Reshaping a minibinder against an EexN family lipoprotein

The starting design is a helical minibinder of 93 residues that lies along a helical surface of its target, an EexN family lipoprotein from Undibacterium. The target sequence used here may represent just one domain of the protein.

Target sequence: MKNTKQILKHLLLLTIASIAACSKPYEPKTIKYYAEHIAEAKLLVDKCVPQREKIVGYVNTPQGLDCNNAIEAYQNDQWDQYQKKLQESVNKFKRPFVAPK

Starting design: MIDYEEVFEKLRKAVKRGTFNPIPKFLEKILEKILKKYKKSGDVEDLEEVIEQVQKKQEKIFKAFKKATLRGKEEDREELKEELVELIEFVAD

Computed backbone of the complex, before any changes:
């Protein structure tokens, strides 16, 4: 019975030490990196946005900075795609050919 | 008729998610209404001027949206709403 408490205490300490020893500094990727890897940026945004809402001060962490960099790169990509669609719509209007409705 | 309450609700959700979609669908609807109006009247010269103005206002909306999602301050969200209202009022005759 007494050995069970001591064993659990040692297991808890080993678990804590293992977590700390395996933790490497999180290094955020740049907006430029995510701009060149939009699929990766999208995947990270889907994972990290819920954490932004739950964790106080998340944006001040390396993970939060990484999330914001991915968000910004993804937003810029979405805006660029929209701008291309907008220009195509305007060009169609300026050069109307008879097209079936 | 555009349902502005629905647009503001979708905007609030988009800011929370940090993604630009669904704002492009709203902006596309505004452009479509402008093009239909000027196609019917045939006033192509006014259309080019209106489109340039619309594009400038849309860029301001995007910049405000980015601030609202990345900084997240209440003043940034209010600025975004103000820019969106300005576009809506510009389009309304």
């Amino acid at each position: 019975m007494k050995n069970t408490k001591q064993i659990l205490k040692h297991l808890l300490l080993l678990t804590i030490a293992s977590i700390a020893a395996c933790s490497k500094p999180y290094e955020p990727k740049t907006i430029k990196y995510y701009a060149e890897h939009i699929a990766e940026a999208k995947l990270l945004v889907d994972k990290c946005v819920p954490q932004r809402e739950k964790i106080v001060g998340y944006v001040n962490t390396p993970q939060g900075l990484d999330c914001n960099n991915a968000i910004e790169a993804y937003q810029n990509d979405q805006w660029d795609q929209y701008q291309k669609k907008l220009q195509e719509s305007v060009n169609k209007f300026k050069r109307p050919f008879v097209a079936p409705k | 008729m555009i349902d502005y309450e629905e647009v503001f609700e979708k905007l609030r959700k988009a800011v929370k998610r940090g993604t630009f979609n669904p704002i492009p669908k709203f902006l596309e609807k505004i452009l479509e209404k402008i093009l239909k109006k000027y196609k019917k009247s045939g006033d192509v010269e006014d259309l080019e001027e209106v489109i340039e103005q619309v594009q400038k206002k849309q860029e301001k909306i995007f910049k405000a949206f980015k601030k609202a999602t990345l900084r997240g301050k209440e003043e940034d969200r209010e600025e975004l709403k103000e820019e969106l209202v300005e576009l809506i009022e510009f389009v309304a005759d």

The binder's second and third helices make most of the contact. At one end, its K66, T69 and L70 meet a patch that includes the target's R52, N68, I71 and E72. In the middle, binder residues F20, L27, Q58, F62 and F65 gather around the target's Q75, W79 and Y82. Farther along, the binder's L31, L35, L47 and I51 cover the target's L86, V90 and F93.

All structures and binding outcomes here are computational estimates, and none has been measured. Each variant is built on, and compared with, the best design up to that point, called the baseline.

The first variant makes the substitution L27F in the binder's second helix, and computed binding goes up. The leucine packs only against the target's Y82, while the phenylalanine reaches both Y82 and W79. A broad, flat ring plausibly suits these aromatic neighbors by burying more of their surface. F27 becomes part of the baseline.

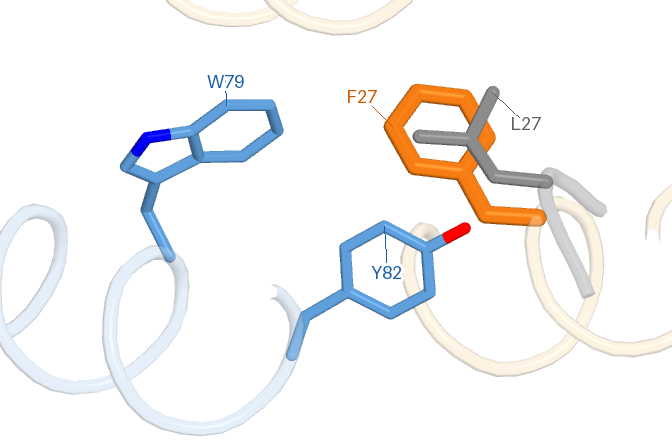
L27F beside the target's W79 and Y82, with the old side chain in gray, the new one in orange and target residues in blue. The close-ups each come from a single predicted structure, whose polar contacts are dashed; the text follows the consensus of the predictions, so the two can differ.

Combining P24N, F27W, L35I and Q55D is predicted to diminish binding. The binder's N24 hydrogen bonds to the backbone of the target's Q78, and its D55 to the target's Q83. However, W27 keeps only the target's Y82, giving up W79, and I35 keeps F93 but no longer reaches S89. The lost packing may outweigh the new hydrogen bonds, though no single substitution can be blamed. The baseline stays as it is.

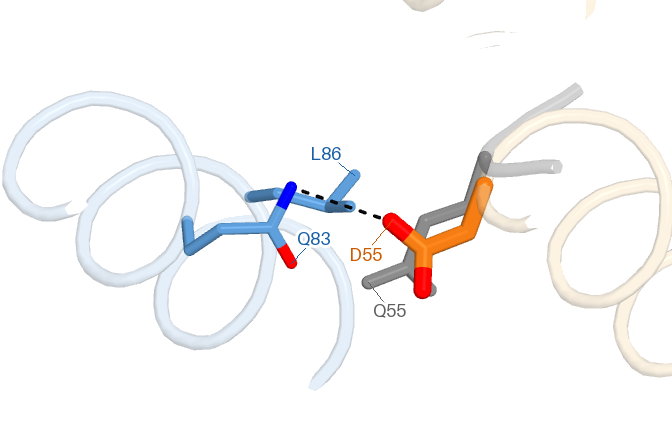
Q55D with the target's Q83 and L86.

With Y38H and F62T together, computed binding drops sharply. This variant cannot be placed on the target with confidence, so its new contacts are unknown. In the baseline, the binder's Y38 only grazes the target's F93, whereas its F62 rests against Q75, N76 and W79. That makes trading the F62 ring for a small polar side chain the likelier cause, although the pair does not prove it.

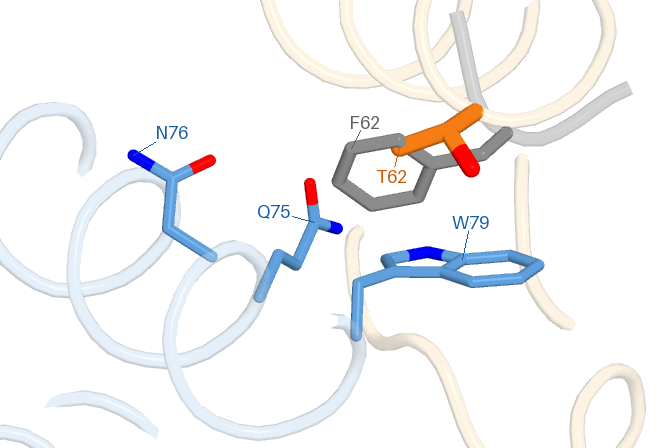
F62T with the target's Q75, N76 and W79.

I51V, in the third helix, leaves computed binding about the same. Valine is one carbon smaller than isoleucine but still packs against the target's V90, so either branched hydrophobic side chain seems adequate. The baseline keeps I51.

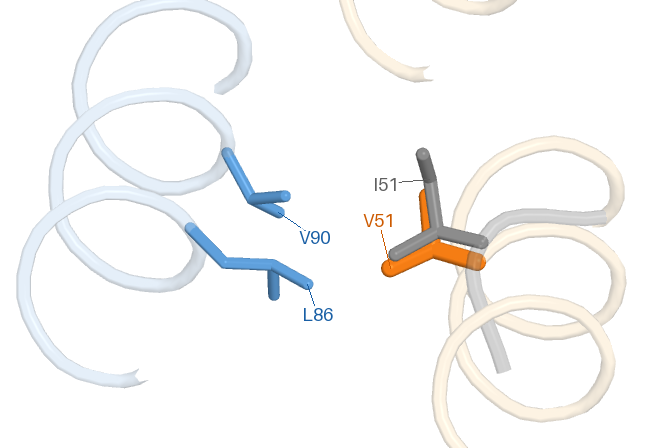
I51V near the target's L86 and V90.

The next variant carries R17H, E28K, L47T and Q55N, and predicted binding hardly moves. The binder's H17 stays at the fringe, like the arginine before it. Its T47 still meets the target's F93, now joined by the binder's V44, and its N55 keeps the target's L86 while hydrogen bonding to Q83. Binder K28 still lies against the target's Y82 but brings a positive charge close to K85. Small gains and penalties may cancel, and none of these substitutions is kept.

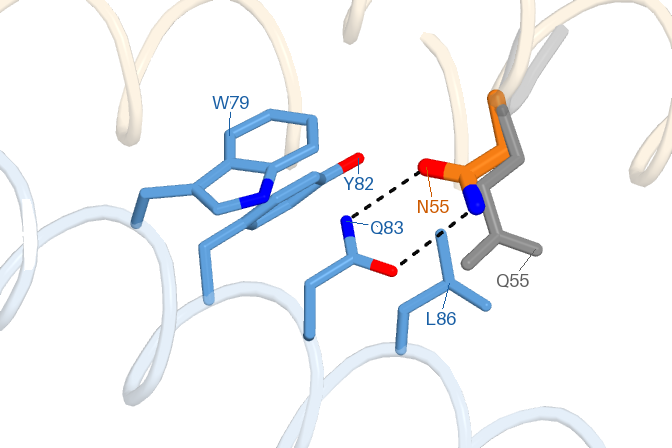
Q55N among the target's W79, Y82, Q83 and L86.

Pairing F27V with L31I, both in the second helix, sends computed binding down. The binder's I31 contacts the target's L86 just as leucine does, but V27 loses W79 and scarcely reaches Y82. Nearby, the binder's F20 loses both its backbone hydrogen bond to the target's Q78 and its packing on W79. Valine is probably too short to fill the space beside the aromatic pair.

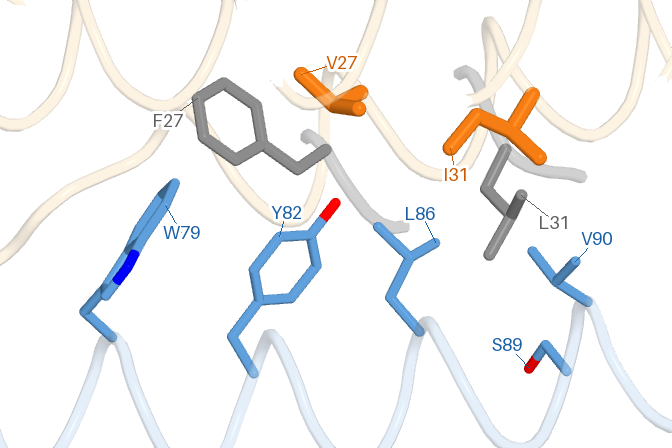
L31I and F27V with the target's W79, Y82, L86, S89 and V90.

When F27V is paired with F65Q instead, computed binding falls steeply. V27 again makes little contact, and the binder's Q65 only brushes the target's Q75, where phenylalanine packs against it. Backbone hydrogen bonds from binder G18 to target Q75 and from binder F20 to target Q78 also disappear. The larger drop suggests that the F65 ring helps seat this region, though F65Q is not tested alone. Neither F27V variant replaces the baseline.

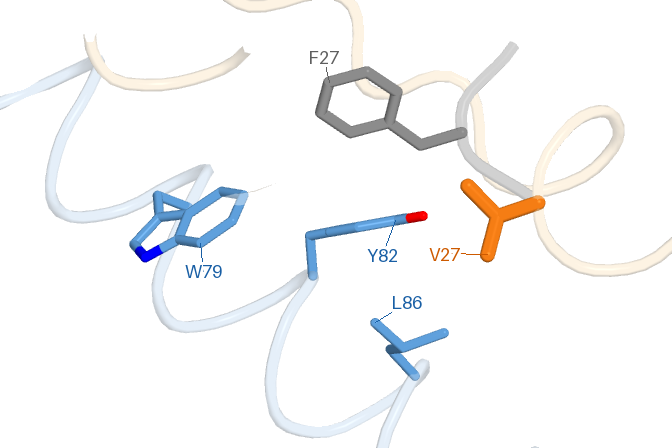
F27V with the target's W79, Y82 and L86.

V44E, in the third helix, makes no real difference to computed binding. The valine packs against the target's K94, and the glutamate makes only glancing contact with it. Opposite charges might look like a natural match, but no salt bridge appears in the model. The baseline keeps its valine.

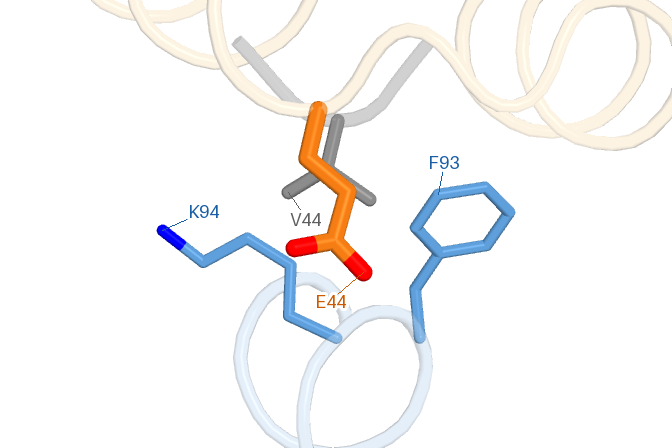
V44E near the target's F93 and K94.

On its own, F62I is predicted to diminish binding greatly. Isoleucine holds on to the target's W79 but lets go of Q75 and N76. The effects spread along the binder: G18 loses its backbone hydrogen bond to the target's Q75, E59 comes away from W79, and K66 stops packing against E72, although F20 gains contact with Q75. Hydrophobicity alone is evidently not enough at position 62, which seems to need the ring's width and reach. That also fits the result with F62T, and F62 stays.

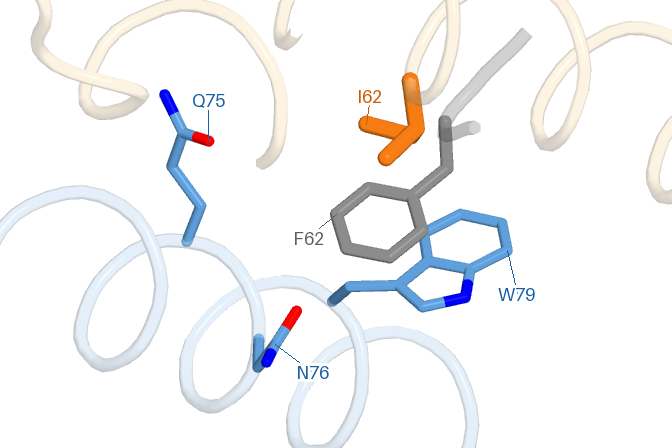
F62I with the target's Q75, N76 and W79.

After L70F, at the end of the third helix, computed binding is essentially unchanged. The phenylalanine keeps leucine's packing against the target's N68, I71 and E72 and adds Q75, but the backbone hydrogen bond to N68 is lost. The trade may be an even one, and the baseline retains leucine.

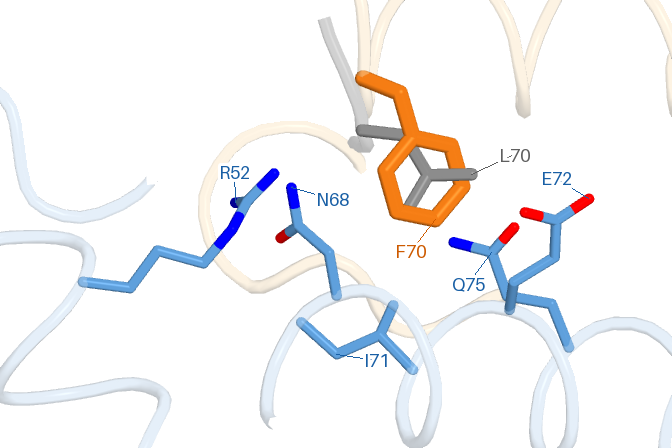
L70F among the target's R52, N68, I71, E72 and Q75.

Together, T19D, N21K, P24L and V44E are predicted to boost binding. The hydrogen bond to the target's Q78 passes from the binder's N21 to its D19, in the loop before the second helix, leaving K21 with little contact. Where proline only skims the target's Y82, L24 packs against both Y82 and Q78. At the far end, binder E44 lies against the target's F93 and K94. The binder's E28 also gains contact with the target's K85, while its F20 stops packing against Q78 and W79.

Since V44E alone has no clear effect, the gain probably comes from the other substitutions. The fuller packing of L24 is a plausible contributor, but it is not isolated. All four enter the baseline.

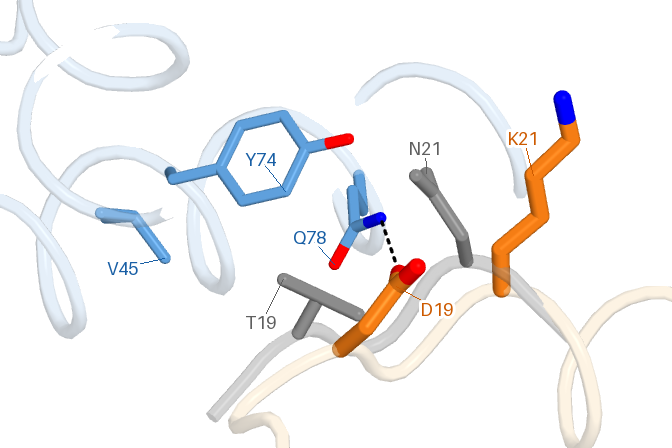
T19D and N21K with the target's V45, Y74 and Q78.

Computed binding goes down a long way with K21L and T69P. Binder position 21 barely reaches the target's Q78 with either side chain. The binder's T69, however, hydrogen bonds to the target's Q75 and, through its backbone, to R52, and proline does neither. Binder L70 also pulls away from the target's I71 and E72, and F62 from N76. Proline lacks both a hydroxyl and a backbone NH, so it probably distorts the end of the third helix as well as removing a polar side chain. The pair is dropped.

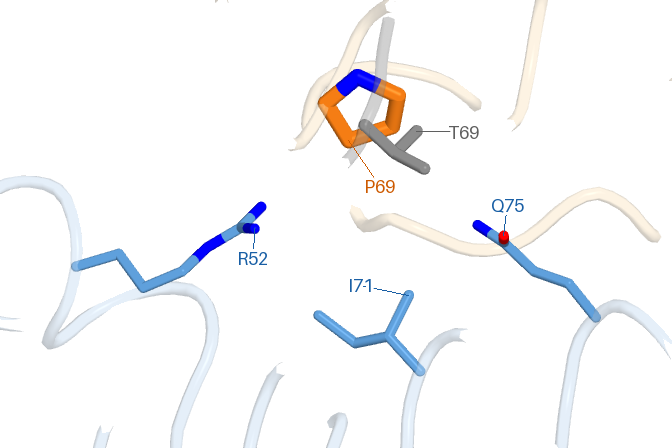
T69P with the target's R52, I71 and Q75.

A variant with F20P, F27H, E28G and F65I is predicted to bind far more weakly. Some new contacts form: the binder's P20 packs against the target's Y74, Q75 and Q78, and both H27 and the backbone of G28 hydrogen bond to Y82. But position 27 loses its packing against the target's W79 and Y82, position 28 loses a salt bridge to K85, and I65 hardly reaches Q75. Binder D19 also loses its hydrogen bond to the target's Q78. The causes cannot be separated, but hydrogen bonds again seem a poor exchange for aromatic packing. The baseline is unchanged.

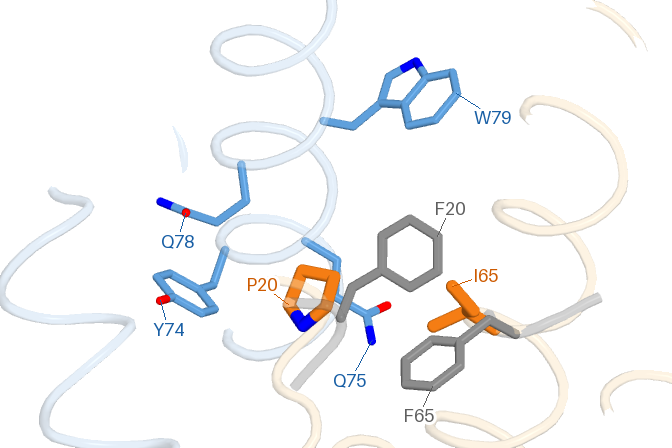
F20P and F65I with the target's Y74, Q75, Q78 and W79.

R17K, in the first helix, leaves predicted binding level. Both side chains are long and positively charged, and both only skim the target's V45 and V49, so there seems little to gain or lose. R17 remains.

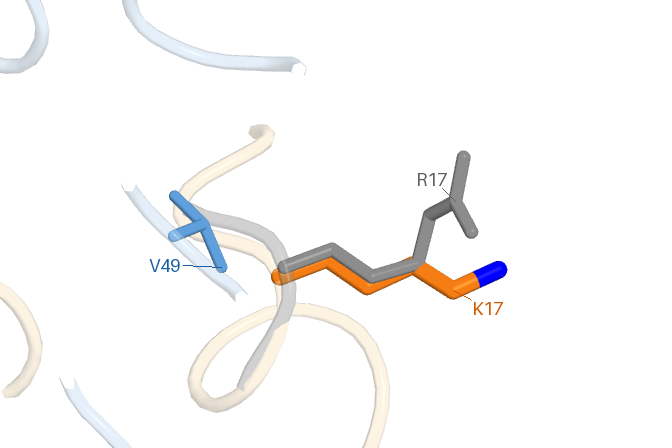
R17K beside the target's V49.

With F20I and L70F, computed binding goes up. The binder's F20 offers a backbone hydrogen bond to the target's Q78, whereas I20 packs against Q75 and Q78, and F70 again extends to Q75. The neighbors settle differently too: binder R17 now packs against the target's V49, K21 against Y74, and L24 against W79. In exchange, binder D19 loses its hydrogen bond to Q78 and F62 its contact with Q75.

L70F alone is neutral on the earlier baseline, which points toward F20I, perhaps because a smaller side chain lets this corner sit closer. The background has changed since then, however, so the two may work together. Both are carried forward.

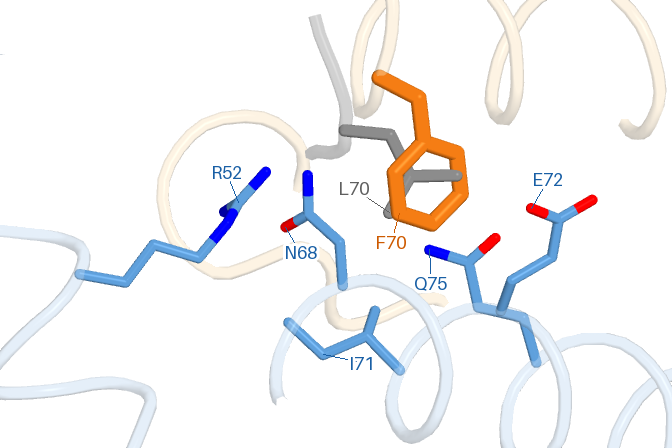
L70F in this variant, with the target's R52, N68, I71, E72 and Q75.

The combination of G18S, K39Q, E44M and I51K is predicted to diminish binding, despite several added contacts. The binder's S18 hydrogen bonds to the target's R52 and touches I71, Q39 stays on F93, and M44 packs against F93 and K94. Binder K51 keeps the target's V90 and hydrogen bonds to Q87. Meanwhile, binder T69 loses its backbone hydrogen bond to the target's R52, and R17 leaves V49. Serine may crowd the loop, or lysine's charge may be costly beside a hydrophobic residue, but the contacts do not settle the matter. The baseline stands.

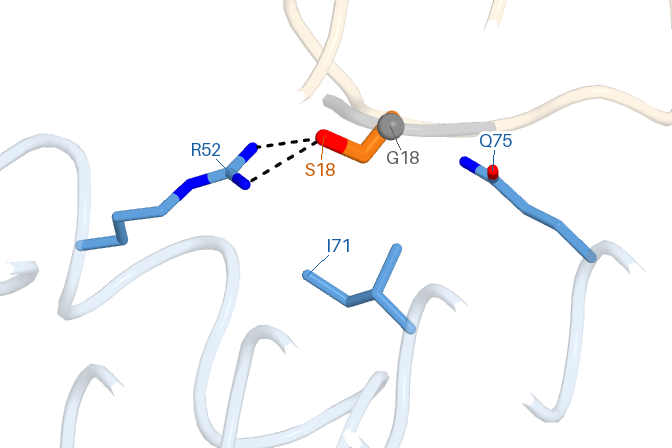
G18S with the target's R52, I71 and Q75.

The best design overall carries T19D, F20I, N21K, P24L, L27F, V44E and L70F. It is predicted to bind much better than the starting design, and its interface is modelled with confidence.

Final design: MIDYEEVFEKLRKAVKRGDIKPILKFFEKILEKILKKYKKSGDEEDLEEVIEQVQKKQEKIFKAFKKATFRGKEEDREELKEELVELIEFVAD

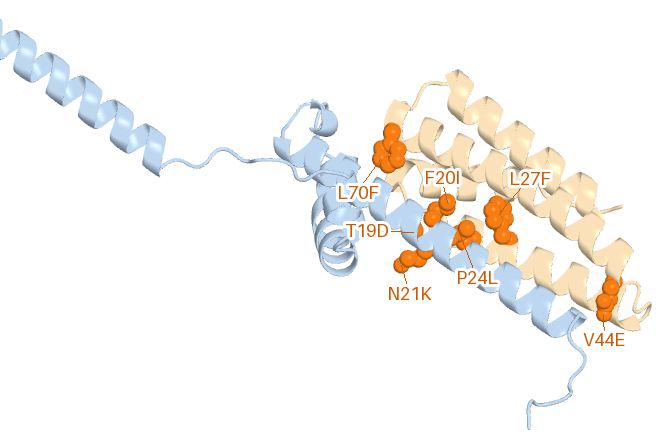
The whole final complex, with the target in pale blue, the binder in pale orange and the side chains that differ from the start as orange spheres.

The predictions favor a binder that packs closely around the target's Q75, Q78, W79 and Y82. Phenylalanine at binder positions 27 and 62 has the clearest support, with F65 probably helping against the target's Q75. Medium hydrophobic side chains at binder positions 20 and 24 appear to complete this center. The best design also keeps binder L31, L35, L47 and I51 over the target's L86, V90 and F93, with valine tolerated at 51. Its polar contacts include binder E28, E48 and K66, paired with the target's K85, K94 and E72, and the backbones of binder G18 and T69, bonded to the target's Q75 and R52. Binder positions 17, 44 and 70 accept the single substitutions tried there.

The predictions argue against shrinking the central aromatic rings and, less directly, against proline at binder position 69 or lysine at 51. An extra hydrogen bond or a nearby opposite charge does not reliably raise computed binding, especially when it comes at the expense of packing.